# Designing a nanobody against a Chryseobacterium leucine-rich repeat protein

The target was a leucine-rich repeat domain-containing protein from an unclassified Chryseobacterium, possibly just one domain of it.

Target sequence: MTTREKLKKYFEAGDKPTQQEFYEWLDSYWHKEDAIPQDSLNILYTHVNPENYWQDSTLLTTPVLCLTVPEQIKSIAIGSFAYDTKTEQIVEVVFNDGLEIIGMFSFYGQNIRHIKTPPNLKSVEPGVFQNQEYYGGAYARLEKITLNEGLINIASDAFNIPKATFIRDLYIPSSVTTVSSNGLAIASLETVSAPAGLNLSTSGIPANAVITYR

Starting nanobody, numbered sequentially along the chain: QVQLQESGGGLVQPGGSLRLSCAASGLIDSIELIGWFRQAPGKEREFVAMILWKNDLADYADSVKGRFTISRDNGKNTVYLQMDSLKPEDTAVYYCAAGVNPTARAYDPEEYASWGQGTQVTVSS

All structures and binding outcomes described here were computed, not measured.

## CDR3 and CDR1

The first variant, T103->V + Y107->F, changed the nanobody's CDR3. T103 had formed a backbone-to-backbone hydrogen bond with target I78, and Y107 a hydrogen bond with target E125. The modelled interface was about level with that of the parent, meaning the best design so far, which was kept. In a shifted pose, V103 retained the backbone bond and added side-chain contact with I78, while F107, lacking the hydroxyl, had no steady partner. Gain and loss may have cancelled, or both may have mattered little.

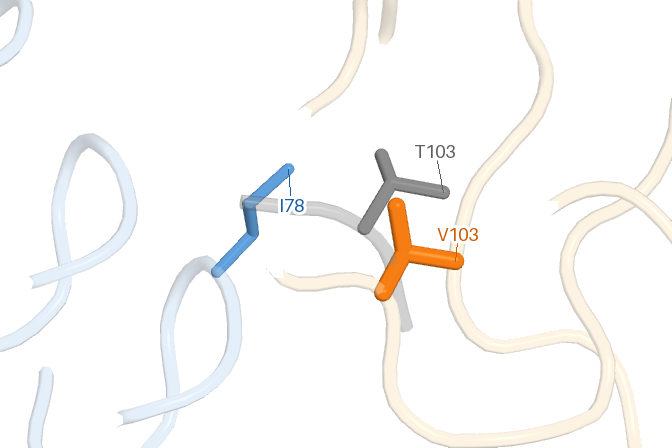
T103->V beside target I78, with the old side chain gray, the new one orange and target residues blue. Each close-up shows one of several predicted models, with close polar atoms joined by dashes; some don't hold up in repeat predictions, and the text doesn't count them.

E32->I replaced a CDR1 glutamate that had no stable contact with the target. The score hardly moved, and the parent stayed. I32 reached target I78, but the pose shifted and the backbone bond to I78 passed from binder T103 to P102. The extra hydrophobic contact apparently rearranged the interface without strengthening the prediction.

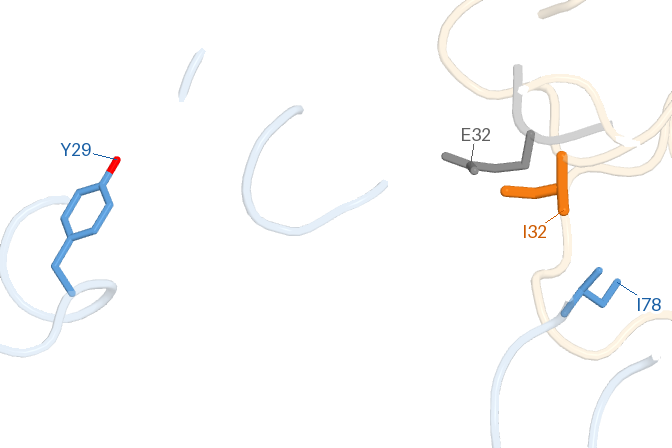
E32->I with target Y29 and I78.

## CDR2 and the middle of CDR3

In CDR2, L57->G removed a side chain that had rested against target F105 and Y108. This variant was inferior by the score. Glycine only grazed the two rings, and the nanobody settled differently, with its N55 bonding to the backbone of target Y83. Leucine probably supplied nonpolar surface that these aromatic residues needed covered, although glycine may also have loosened the loop.

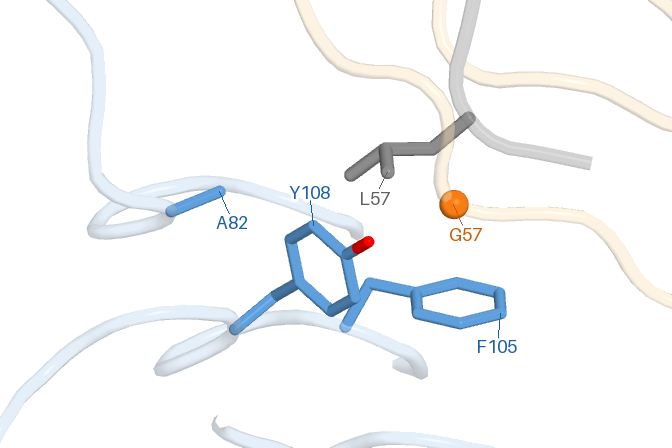
L57->G with target A82, F105 and Y108.

L52->W + A104->F introduced large rings into CDR2 and CDR3. L52 had touched target I78, while A104 had lain against target I101 and made a backbone hydrogen bond with target M104. The modelled interface deteriorated sharply, and the nanobody could no longer be placed reliably. Crowding was a plausible cause, but neither ring could be blamed individually.

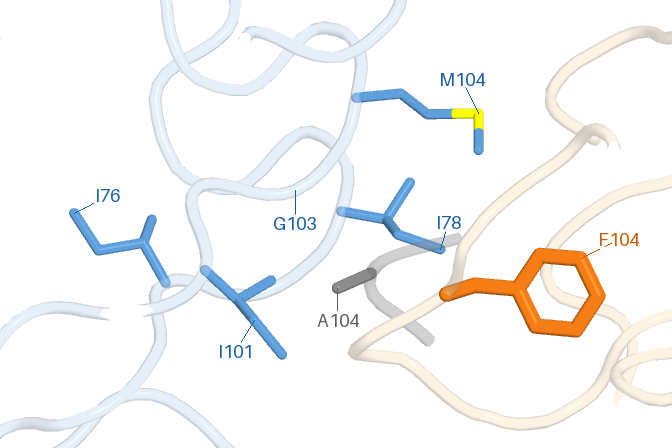
A104->F with target I76, I78, I101, G103 and M104.

Next came P102->K + Y107->F in CDR3, where the proline had contacted target A77 and the tyrosine had bonded to target E125. The result was essentially a tie, so the parent remained. K102 scarcely reached A77, F107 made no lasting contact, and binder R105 lost its salt bridge to E125. Giving up both polar links to E125 at no evident cost suggested that this glutamate was a minor anchor.

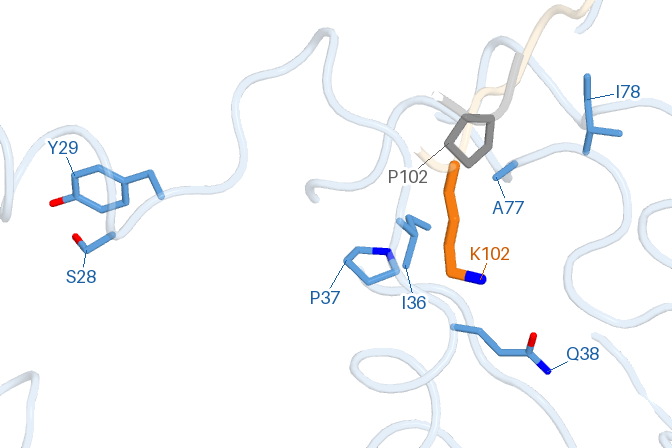
P102->K with nearby target residues, including Y29, A77 and I78.

A106->L enlarged a CDR3 residue that had sat against target M104. The modelled interface deteriorated, leaving no dependable binding geometry. Because this was a lone mutation, the cost belonged to leucine. The likely explanation was that the space beside M104 accommodated a methyl group but not a longer, branched side chain.

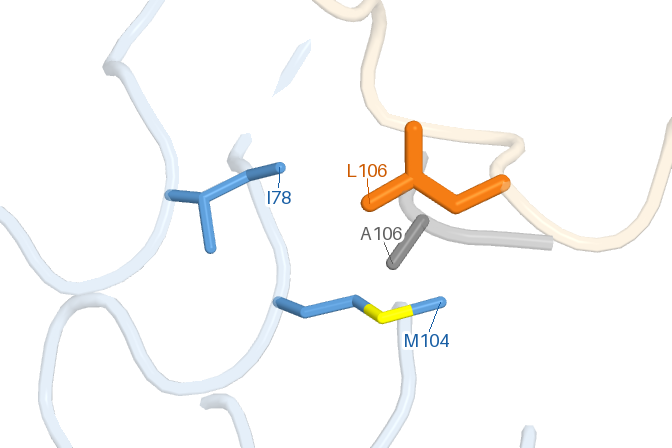
A106->L with target I78 and M104.

## The loops facing target Y83, M104 and F105

N55->R + T103->V combined CDR2 and CDR3 mutations. N55 had only brushed target A82, and T103 had held the backbone bond to target I78. The modelled interface improved, and this variant became the parent. R55 hydrogen-bonded to the backbone of target Y83, a natural role for a long side chain tipped with hydrogen-bond donors. V103 kept the backbone bond and nestled against I78, while binder Y107 gained contact with target M104. Since valine had brought no net gain alongside Y107->F, arginine was the likelier contributor, though it was not tested alone.

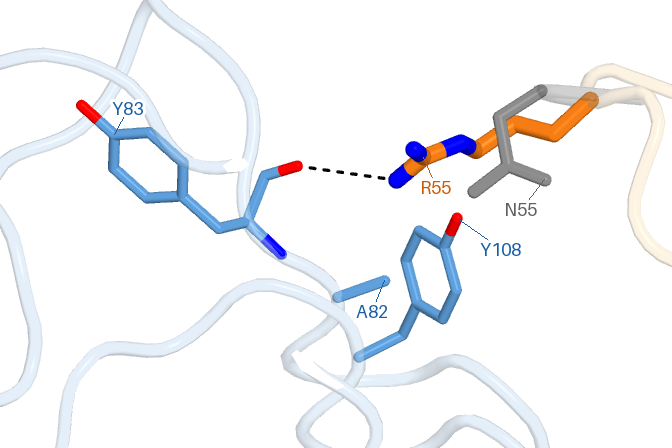
N55->R with target A82, Y83 and Y108.

M50->E + L57->S made two CDR2 positions polar. M50 had lain against target M104, and L57 against target F105 and Y108. By the score the variant was far inferior, and its placement on the target was uncertain. Burying a carboxylate and a hydroxyl on this largely nonpolar patch would mean shedding water with little compensation, which may explain the loss.

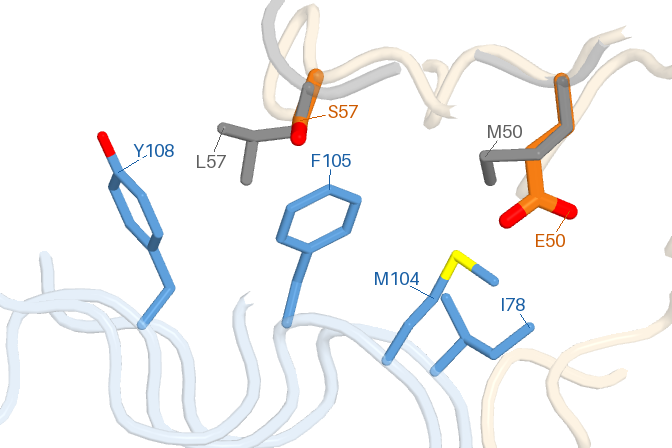
M50->E + L57->S laid onto the parent's pose, with target I78, M104, F105 and Y108.

With M50->Y + V103->M, the residues changed were the methionine touching target M104 and the valine that both contacted and backbone-bonded to target I78. Again the modelled interface deteriorated greatly, and no trustworthy pose emerged. Both replacements were larger and could still offer nonpolar surface, so shape was a reasonable suspect. Which position was responsible remained open.

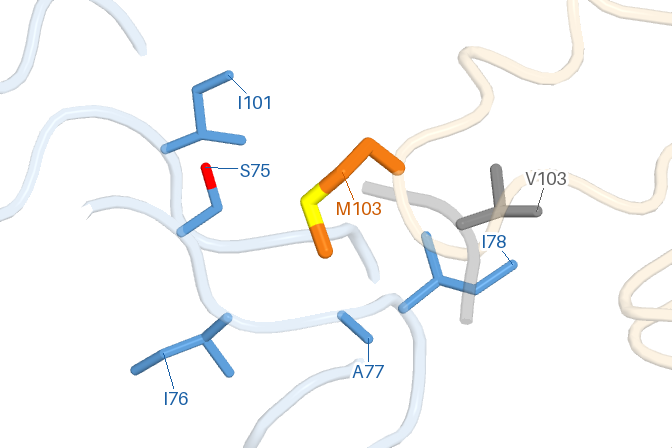
V103->M with target S75, I76, A77, I78 and I101.

L57->P + Y107->Q altered the leucine on target F105 and Y108 and the tyrosine now adjoining target M104. The variant proved inferior to the parent by the score. P57 still met both rings, but Q107 had no steady contact, and in the shifted pose binder R55 exchanged the backbone of target Y83 for that of G79. Proline may have reshaped CDR2, or the missing aromatic ring at 107 may have mattered.

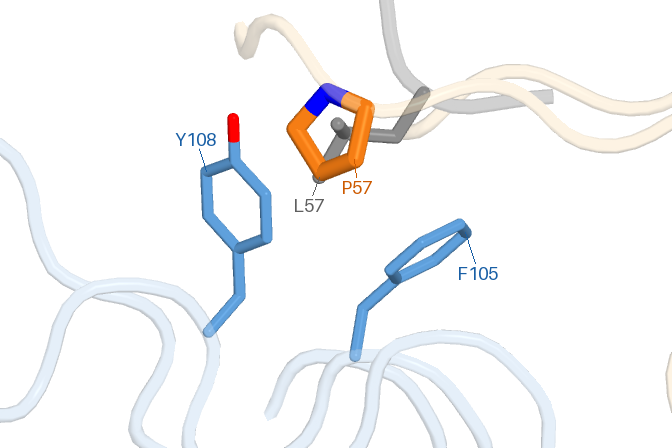
L57->P with target F105 and Y108.

## CDR1 and the CDR3 edge near target S75

D29->S + A104->H paired a CDR1 residue that lacked stable target contact with an alanine that, in this parent, only skimmed target S75 to I78, I101 and G103. The modelled interface improved, and both mutations were carried forward. H104 hydrogen-bonded to S75 and lay against S75 and A77, whereas S29 remained without a partner. Histidine plausibly filled an underused, partly polar site, but an indirect benefit from removing the charge at 29 could not be excluded.

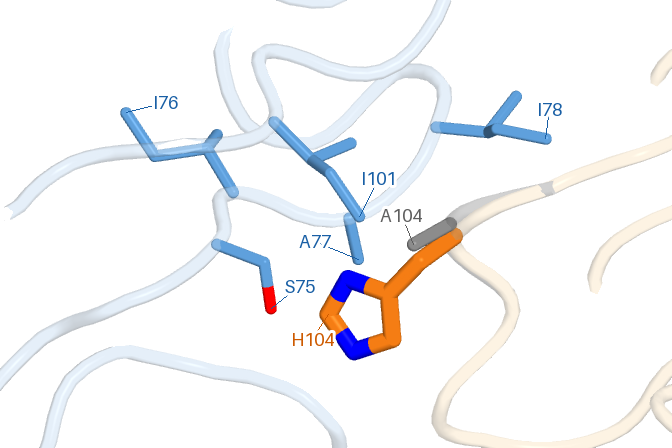
A104->H with the old binder laid onto the new pose, showing target S75, I76, A77, I78 and I101.

Neither residue in E32->F + D56->G, in CDR1 and CDR2 respectively, had been in steady contact with the target. This variant scored as inferior. F32 reached target I78 and G56 stayed unengaged, while the pose moved and framework K65 lost its hydrogen bond to target S156. Either the new ring or the more flexible glycine could have disturbed the fit.

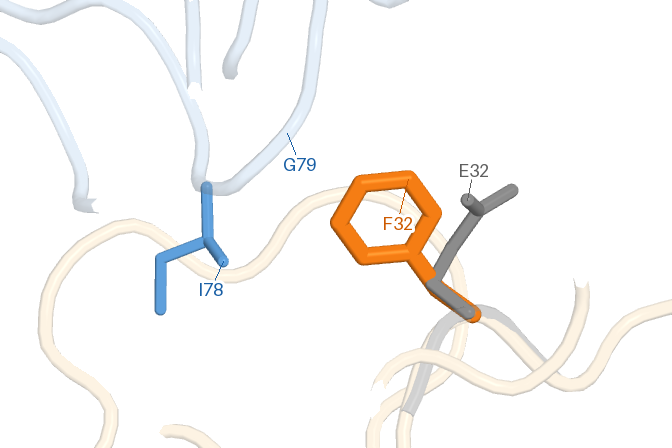
E32->F with the old binder laid onto the new pose, showing target I78 and G79.

D108->P changed a CDR3 aspartate with no persistent target contact. The variant was superior by the score and became the new parent. The pose shifted, but P108 also made no steady contact, so the contacts did not explain the gain. Proline restricts backbone motion and may have held CDR3 in a useful shape; losing a negative charge was another possibility.

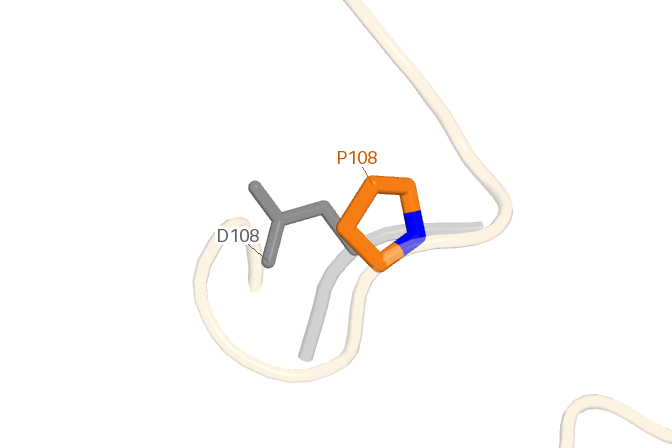
D108->P, with no target residue close enough to be drawn.

I28->T + H104->T followed. I28 in CDR1 had no regular partner, while H104 had bonded to target S75 and touched both S75 and A77. The modelled interface was little changed, and the parent was retained. T28 stayed unengaged, and T104 kept contact with S75 without the hydrogen bond. That bond seemed dispensable, unless the mutation at 28 had compensated.

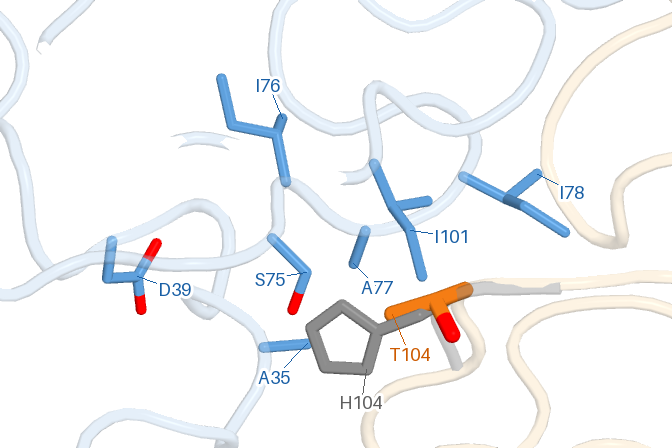
H104->T with nearby target residues, including S75, A77 and I101.

E32->F was then tried by itself, at the CDR1 glutamate that still had no steady target contact. The modelled interface deteriorated. F32 again lay against target I78, showing that a new hydrophobic contact need not help. Isoleucine had been tolerated here in the starting design, so the ring's bulk or shape was a likelier problem than the lost charge.

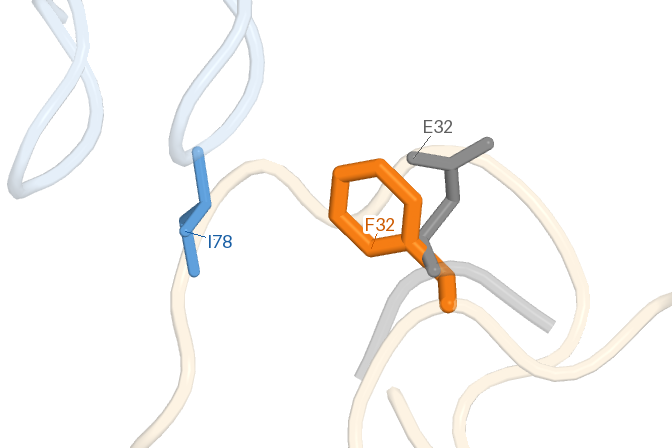
E32->F beside target I78.

## The CDR2 face and binder position 104

In L52->Y + R55->S, the leucine had made only glancing contact with target I78, G79 and F105, while the arginine had hydrogen-bonded to target Y135 and the backbone of Y83. The variant was markedly inferior by the score. Y52 pressed against I78 and G79, but S55 had no stable partner, and in the altered pose binder D59 and Y107 both left target M104. Serine was presumably too short to replace arginine, and the tyrosine may also have displaced the loop.

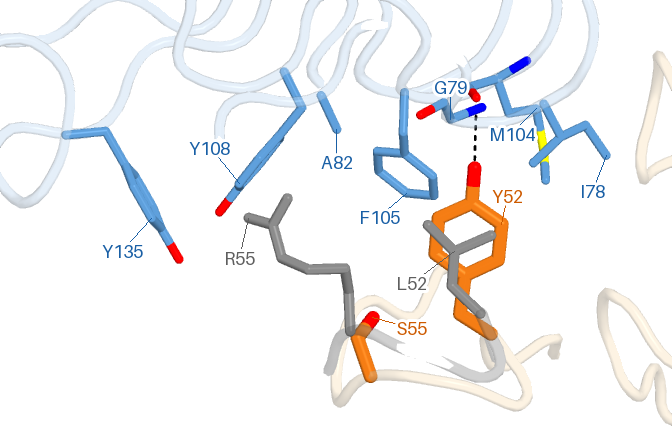
L52->Y + R55->S with surrounding target residues, including I78, G79, Y83's neighbour A82, and Y135.

M50->R + L57->V returned to the CDR2 residues covering target M104 and target F105 and Y108, respectively. A large deterioration of the modelled interface followed. Both replacements kept those contacts, but the pose shifted and binder D59 lost target M104 and P126. Binder R55 left the Y83 backbone for the backbones of target G79 and S80 and a salt bridge with D84. These new polar links did not rescue the design, perhaps because a charge at 50 or a shorter side chain at 57 fitted the nonpolar patch poorly.

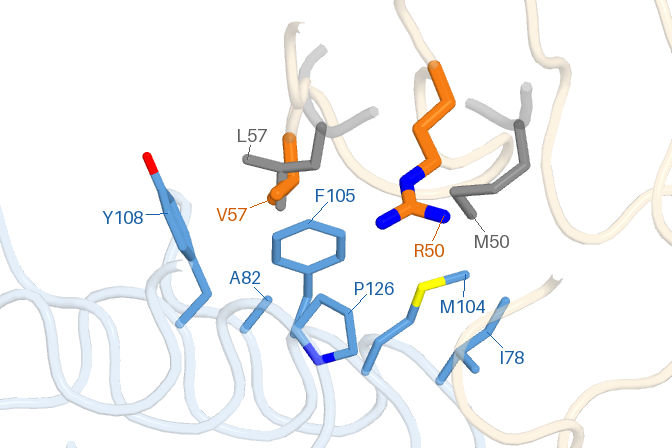
M50->R + L57->V with target I78, A82, M104, F105, Y108 and P126.

H104->T was tested alone, replacing the CDR3 histidine that bonded to target S75 and touched S75 and A77. It was about even with the parent by the score and was not adopted. Threonine again retained only the S75 contact. With no accompanying mutation, this supported the inference that histidine's ring and hydrogen bond were not essential.

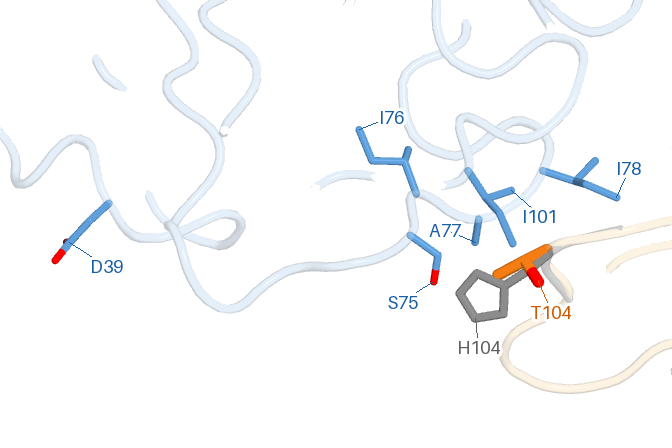
H104->T with target D39, S75, I76, A77, I78 and I101.

## The whole interface

The best design carried D29->S + N55->R + T103->V + A104->H + D108->P. It was far superior to the start by the score, although its predicted interface was only moderately confident.

Final nanobody: QVQLQESGGGLVQPGGSLRLSCAASGLISSIELIGWFRQAPGKEREFVAMILWKRDLADYADSVKGRFTISRDNGKNTVYLQMDSLKPEDTAVYYCAAGVNPVHRAYPPEEYASWGQGTQVTVSS

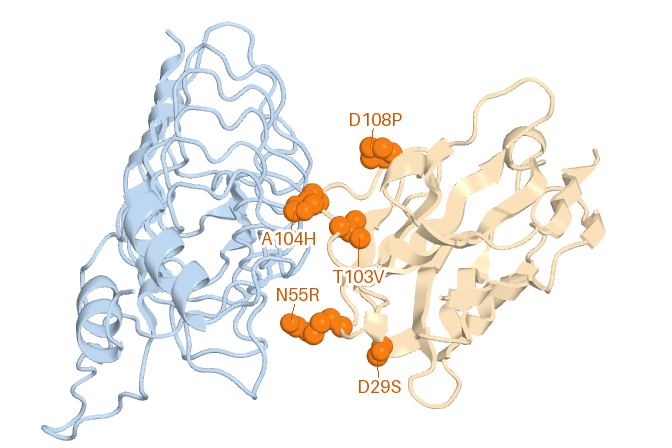
The final complex, with the target pale blue, the binder pale orange and side chains differing from the start as orange spheres.

The predictions favored close-fitting, mostly nonpolar cover for target M104, F105 and Y108. Binder M50, A106 and Y107 met M104, while L57 covered the two rings. Position 106 appeared to need a small side chain. Every variant replacing M50 or L57 fared worse, though only L57->G isolated one of them. Binder D59 also contacted target M104 and P126, and K65 bonded to target S156, but neither was mutated.

Around that core, the predictions favored a long hydrogen-bond donor, arginine, at binder 55 to reach target Y135 and the Y83 backbone. Compact valine at 103 combined side-chain contact with a backbone bond to target I78. Either histidine or threonine served at 104 beside target S75, and proline was preferred at 108 despite having no steady contact. Polar links to target E125 appeared optional.

The predictions argued against phenylalanine at binder 32, glycine at 57 and leucine at 106. On the weaker evidence of paired mutations, they also discouraged charged or aromatic residues at 50, large rings at 52, methionine at 103, phenylalanine at 104 and shortening R55.